The target was a response regulatory domain-containing protein from Bacteroidota.

Target sequence: MLSPLRILVAEDEDTNYLYLSALLTRFNHSVFRAVNGKEAVDFIRETDDVDLVLMDIKMPVLNGYDALKLIKKLKPYLPVVAQTAYALSDDEQNIRAAGFDGYIAKPIMKNQLVNIIDSIHKH

Starting antibody Fv, with the heavy and light chains each numbered sequentially: VH: QVQLKESGPGLVAPSQSLSITCTVSGFSRTKGRVHWVRQPPGKGLEWLGVIYAAGLTFYNSALMSRLSINRDNSKSQVFLKLNSLQTDDTAIYYCARPRHKKRRGMEYWGQGTLVTVSA VL: DIQMTQSPASLSASVGETVTITCRASENIRYSVAWYQHKQGKSPQLLVYNADKLAEGVPSRFSGSGSGTQFSLKINSLQPEDFGSYYCQHDFSEVFTFGGGTKLEIK

Every structure and every effect on binding described here came from prediction, and none from a laboratory experiment.

The first mutant swapped heavy Arg33 to Ile, light Arg30 to Val and light Glu94 to Ile. Modeling suggested that the binder lost much of its affinity, and it could no longer be placed reliably on the target. In the starting design, heavy Arg33 had hydrogen-bonded to the backbone of target Glu46. Light Arg30 had bonded to the backbone of target Pro4 and formed a salt bridge with Asp51, while light Glu94 lay against target Phe32 and Phe43. Ile and Val side chains cannot make such polar bonds, a plausible cause, though no one swap could be blamed. The starting design remained the running best.

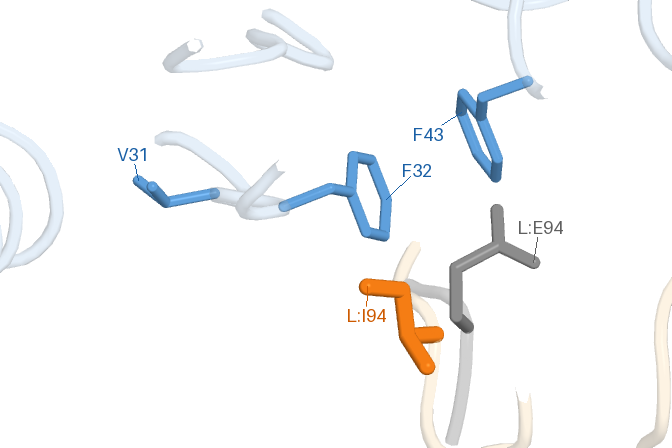
Light Glu94 to Ile, overlaid on the earlier design's pose near target Val31, Phe32 and Phe43, with the old side chain gray, the new one orange and target residues blue. Throughout, dashed lines are the polar contacts of just the one model drawn; only those that persist from model to model count as bonds in the text.

Introducing heavy Ala54 to Glu, heavy Pro98 to Asn and light Phe96 to Pro brought a steep decline in predicted binding, with no trustworthy pose. Heavy Ala54 had rested against target Asp42 and bonded through its backbone to Glu46, so a Glu there may have been repelled by both acids. The other two positions had no steady contact with the target, but removing or adding a proline can reshape a loop. The mutant was dropped.

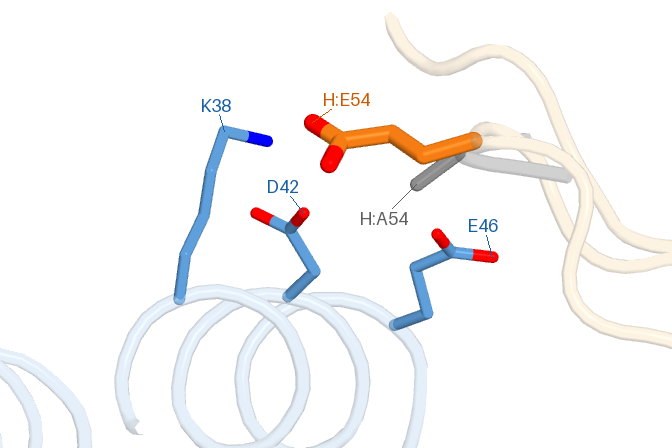
Heavy Ala54 to Glu, overlaid on the earlier design's pose near target Lys38, Asp42 and Glu46.

For light Tyr31 to Asn with light Glu94 to Gln, the computation gave tighter binding. Light position 31 made no lasting contact before or after. Light Gln94 stayed against target Phe32 but left Phe43, and heavy Lys101 gained a salt bridge with target Asp48. Gln is shaped like Glu but uncharged, which may have suited an aromatic patch on a largely acidic face, although the swaps were not tested separately. This mutant became the running best.

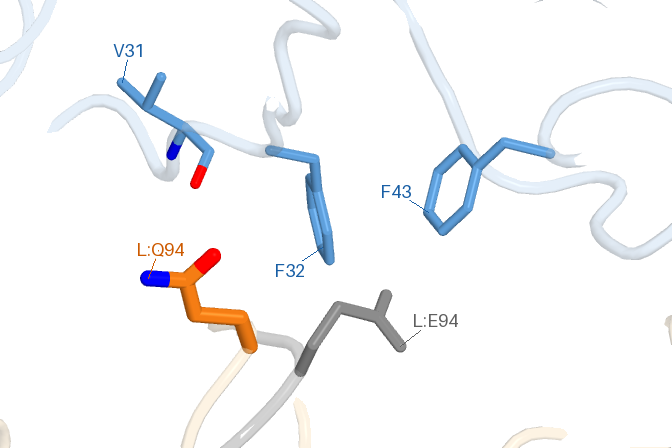
Light Glu94 to Gln, with target Val31, Phe32 and Phe43.

Upon swapping heavy Tyr52 to Thr and light Glu27 to Phe, modeling suggested a large loss of affinity and left the pose uncertain. Heavy Tyr52 had lain against Phe43 and Glu46 on a target helix, a surface that the short Thr could hardly cover. Light Glu27 had only grazed target Asn28, making the lost ring the likelier cause. Neither swap was kept.

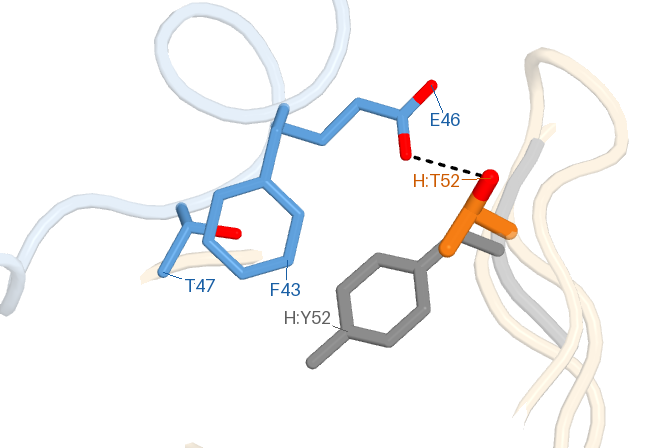
Heavy Tyr52 to Thr, with target Phe43, Glu46 and Thr47.

Light Arg30 to Tyr, introduced alone, produced a sharp decline in predicted binding and no dependable pose. The Arg had leaned on target Pro4, bonded to its backbone and paired with Asp51, despite sitting near the like charge of target Arg6. Tyr can pack and donate a hydrogen bond, but it cannot form a salt bridge. The running best kept its Arg.

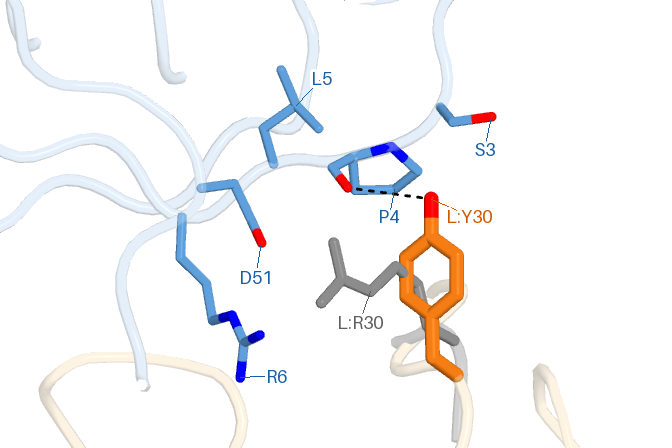
Light Arg30 to Tyr, with target Ser3, Pro4, Leu5, Arg6 and Asp51.

Computed for heavy Ala54 to Phe with heavy Lys102 to Asn, binding was essentially unaltered. Heavy Phe54 spread from target Asp42 onto Glu39, Phe43 and Glu46, but lost the backbone hydrogen bond to Glu46. Heavy Asn102 touched target Asp48 as the Lys had. Elsewhere, heavy Tyr52 reached target Thr47, and the backbone of heavy Arg33 bonded to Glu46. Broader contact did not add up to a predicted gain, and the running best stood.

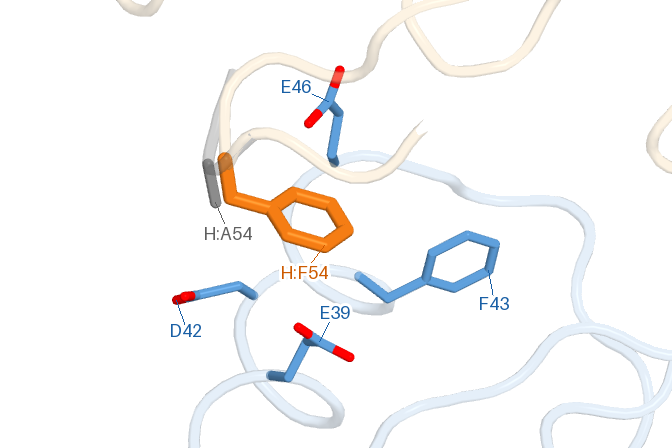
Heavy Ala54 to Phe, with target Glu39, Asp42, Phe43 and Glu46.

The next mutant combined heavy Arg33 to Gln, light Arg30 to Lys and light Phe92 to Met. Modeling suggested that affinity fell a long way, and no convincing pose emerged. Heavy Arg33 only brushed the target in the running best, but light Phe92 covered target Pro4, Leu5, Arg6 and Ser30, with its backbone bonded to the last two. A flexible Met may have filled that site less well than a flat ring. Lys preserved the charge at light position 30 but not Arg's broad hydrogen-bonding head. The effects could not be separated, and all three swaps were discarded.

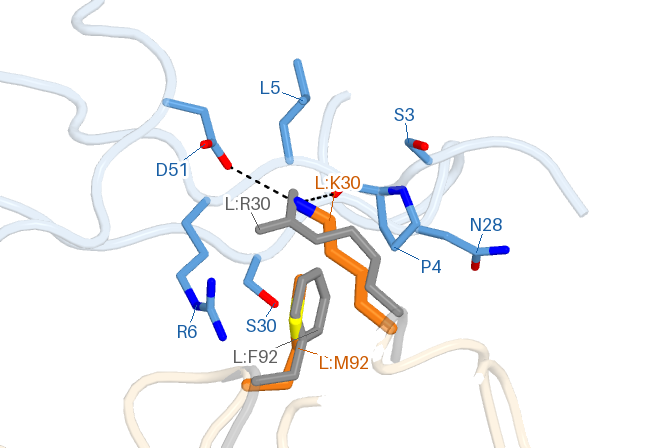
Light Phe92 to Met and light Arg30 to Lys, with target Ser3, Pro4, Leu5, Arg6, Asn28, Ser30 and Asp51.

Introducing heavy Gly32 to Tyr, heavy Met106 to Phe and light Glu27 to Lys gave an improvement in predicted binding. Heavy Tyr32 settled against target Glu46, where Gly had offered no side chain. Heavy position 106 still made no steady contact, and light position 27 still only skimmed target Asn28. The backbones of heavy Arg33 and Lys101 gained bonds to target Glu46 and Asp48 respectively, while heavy Ala54 lost its bond to Glu46 and Lys101 its bond to the target Arg45 backbone. The new ring could have helped, as could the more positive charge, but neither was isolated. All three swaps entered the running best.

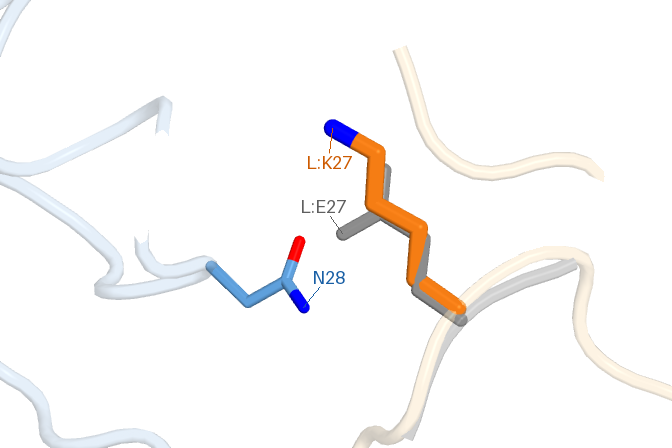
Light Glu27 to Lys, with target Asn28.

With heavy Arg33 to Gln and heavy Tyr52 to Phe, the computed result was weaker binding. Heavy Gln33 lost the backbone bond to target Glu46 and scarcely reached that residue, while heavy Phe52 kept Tyr's contacts with Phe43 and Glu46. Heavy Tyr32 came away from Glu46, and heavy Arg104 from target Arg6. A new salt bridge from light Asp91 to Arg6 apparently did not compensate, and the pair was set aside.

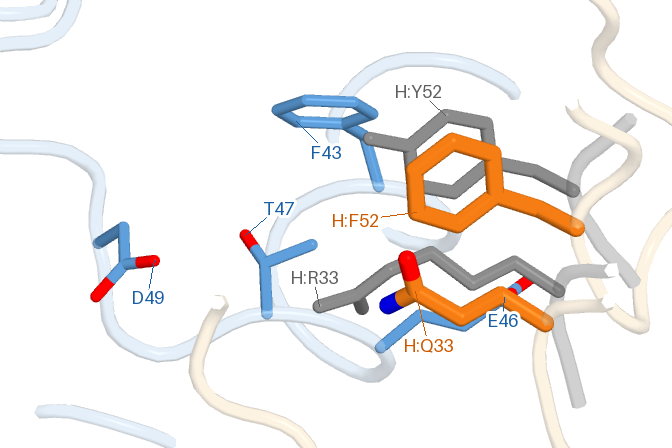
Heavy Tyr52 to Phe and heavy Arg33 to Gln, with target Phe43, Glu46, Thr47 and Asp49.

Modeling suggested that, upon swapping heavy Phe58 to Tyr, the binder gained affinity. The ring stayed against target Phe32, and the added hydroxyl hydrogen-bonded to the backbone of the target's own Arg33. A strand with an exposed backbone group beside an aromatic side chain suits Tyr, which can engage both. This lone swap earned the credit and was carried into the running best.

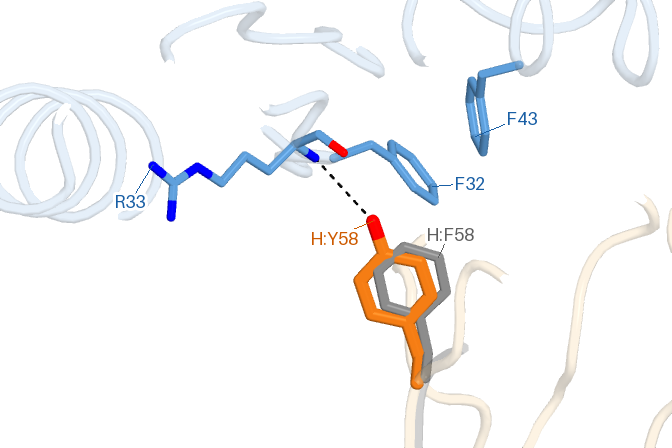
Heavy Phe58 to Tyr, with target Phe32, Arg33 and Phe43.

Introducing heavy Arg33 to Gln by itself led to a decline in predicted binding. In the running best, this Arg bonded to target Glu46 through both its backbone and its side chain, and Gln kept only the backbone bond. Heavy Tyr32 also left Glu46, heavy Lys101 lost its salt bridge with target Asp48, and heavy Arg104 left target Arg6. Arg's reach and charge probably helped hold the neighboring loops against this acidic stretch, and it was retained.

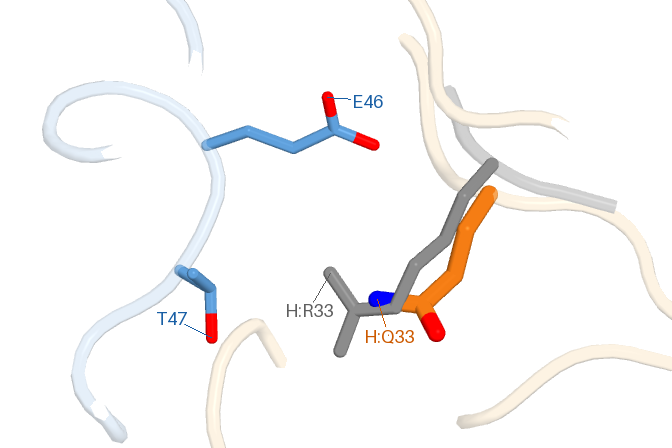
Heavy Arg33 to Gln, with target Glu46 and Thr47.

The computation for heavy Tyr58 to Leu gave weaker binding. Leu made only glancing contact with target Phe32 and had no hydroxyl for the backbone of target Arg33. Heavy Lys101 traded its backbone bond with target Asp48 for a bond to the Arg45 backbone, and heavy Arg104 slipped off target Arg6. A merely hydrophobic side chain seemed insufficient here, so Tyr stayed.

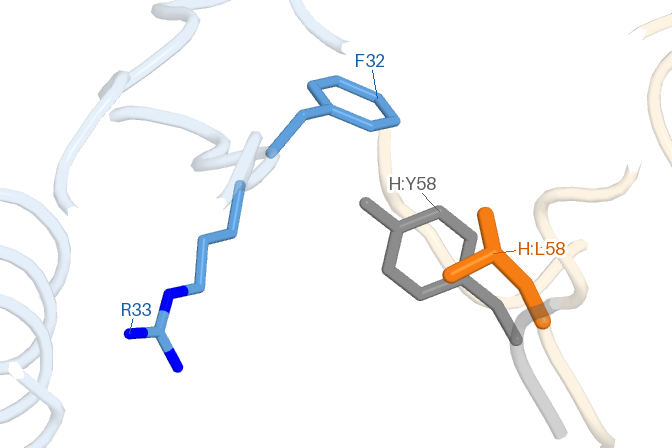
Heavy Tyr58 to Leu, with target Phe32 and Arg33.

When heavy Tyr52 to Phe was tried alone, modeling suggested a large loss of affinity. The ring still lay against target Phe43 and Glu46, and the Tyr hydroxyl had shown no bond to the target, so the direct contacts did not explain the drop. However, heavy Arg33 lost its side-chain bond to the Glu46 backbone, and heavy Arg104 lost touch with target Arg6. The hydroxyl may have helped position its neighbors. The swap was not kept.

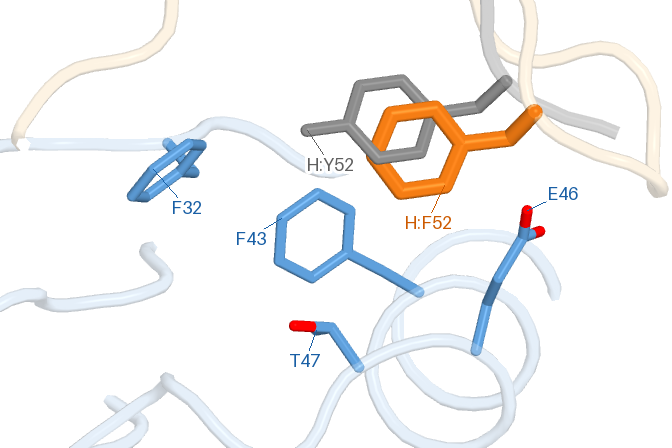
Heavy Tyr52 to Phe, with target Phe32, Phe43, Glu46 and Thr47.

Reintroducing heavy Arg33 to Gln with heavy Tyr52 to Phe, now alongside heavy Tyr58, brought a steep decline in predicted binding. Heavy Phe52 added contact with target Phe32, and heavy Ala53, Ala54 and Leu56 picked up target Glu46, Phe43 and Arg33 respectively. Yet heavy Gln33 lacked the side-chain bond to the Glu46 backbone, and heavy Lys101 lost its backbone bond with target Asp48. Extra packing seemed a poor substitute for those bonds, and the running best was unchanged.

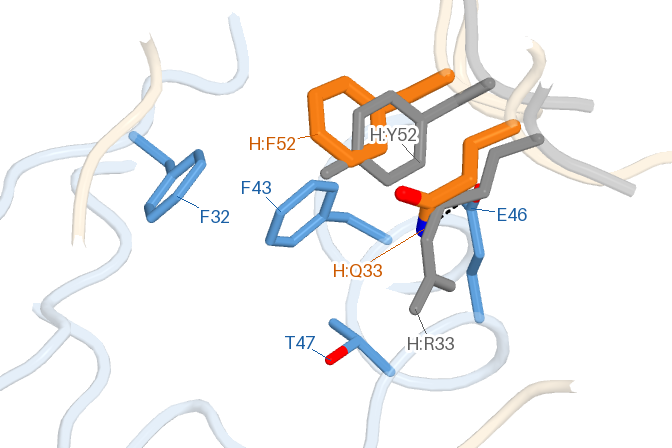
Heavy Tyr52 to Phe and heavy Arg33 to Gln, with target Phe32, Phe43, Glu46 and Thr47.

For heavy Ala54 to Ser, computed binding was about the same. Ser gave up the contact with target Asp42 and only brushed Glu46. Together with the earlier mutant carrying Phe here, this suggested a position that tolerated uncharged side chains of quite different sizes. The running best kept Ala.

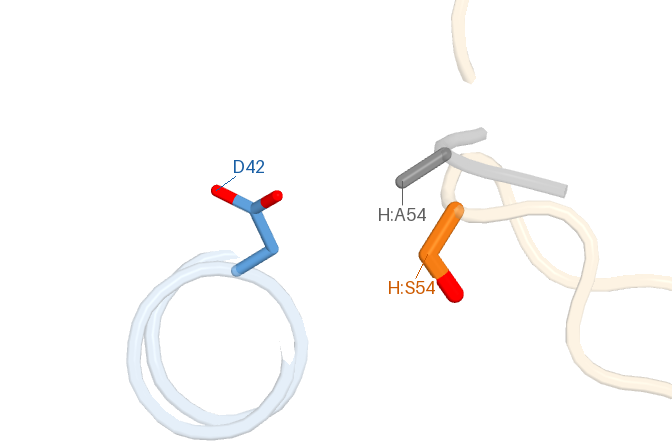
Heavy Ala54 to Ser, with target Asp42.

Light Arg30 to Tyr was then tried on the current running best, and modeling suggested that the binder lost much of its affinity. This time a pose was available. Tyr lay against target Ser3 and Pro4 and kept the bond to the Pro4 backbone, but the salt bridge with Asp51 was gone. Heavy Arg33 traded its side-chain bond to target Glu46 for a salt bridge with Asp49, while heavy Ala54 and Lys102 left target Asp42 and Asp48. The pairing with Asp51 appeared to matter more than relief from the like charge of target Arg6, and the mutant was dropped.

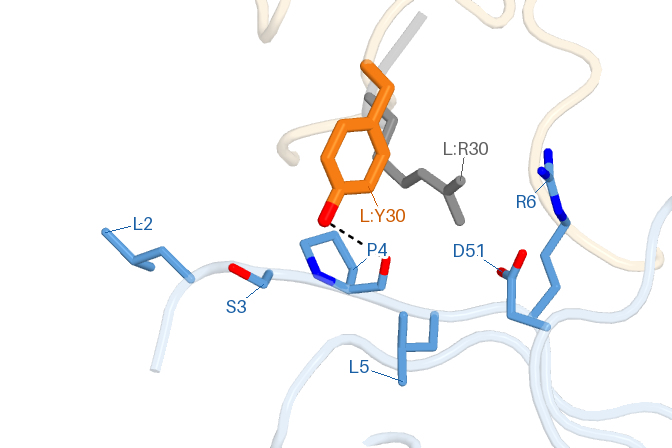
Light Arg30 to Tyr, with target Leu2, Ser3, Pro4, Leu5, Arg6 and Asp51.

The best design overall carried heavy Gly32 to Tyr, Phe58 to Tyr and Met106 to Phe, with light Glu27 to Lys, Tyr31 to Asn and Glu94 to Gln. It was predicted to bind far better than the starting design, with moderate confidence in the modeled interface.

Final sequence: VH: QVQLKESGPGLVAPSQSLSITCTVSGFSRTKYRVHWVRQPPGKGLEWLGVIYAAGLTYYNSALMSRLSINRDNSKSQVFLKLNSLQTDDTAIYYCARPRHKKRRGFEYWGQGTLVTVSA VL: DIQMTQSPASLSASVGETVTITCRASKNIRNSVAWYQHKQGKSPQLLVYNADKLAEGVPSRFSGSGSGTQFSLKINSLQPEDFGSYYCQHDFSQVFTFGGGTKLEIK

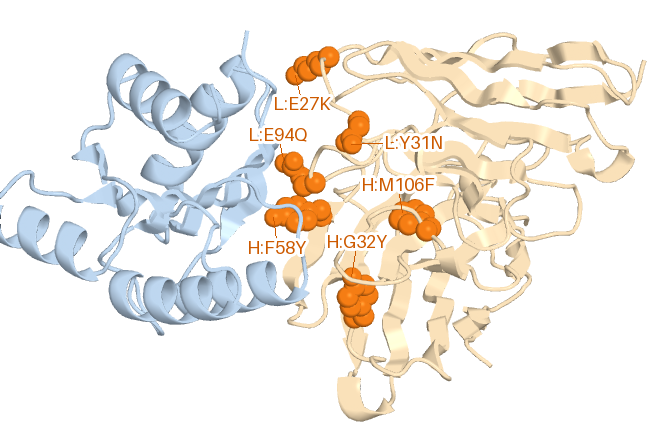
The whole final complex, with the target pale blue, the binder pale orange and the side chains that differ from the start as orange spheres.

The predictions favored a binder that met this target's acids with positive charge: light Arg30 at Asp51, heavy Lys101 at Asp48 and heavy Arg104 at Asp49, with heavy Arg33 reaching the Glu46 backbone. They also favored Tyr at heavy position 52, over target Phe43 and Glu46, and at heavy position 58, against target Phe32 and the Arg33 backbone. Single swaps supported those two tyrosines, light Arg30 and heavy Arg33. Less direct evidence supported heavy Tyr32 against Glu46, light Phe92 over target Pro4 to Arg6 and Ser30, and a neutral light Gln94 beside target Phe32, bonded to the Val31 backbone. Heavy position 54 had latitude, though an acid there was suspect. The predictions argued against replacing light Arg30 or heavy Arg33, removing the hydroxyl at heavy position 52 or 58, and giving up hydrogen bonds or salt bridges merely to add packing.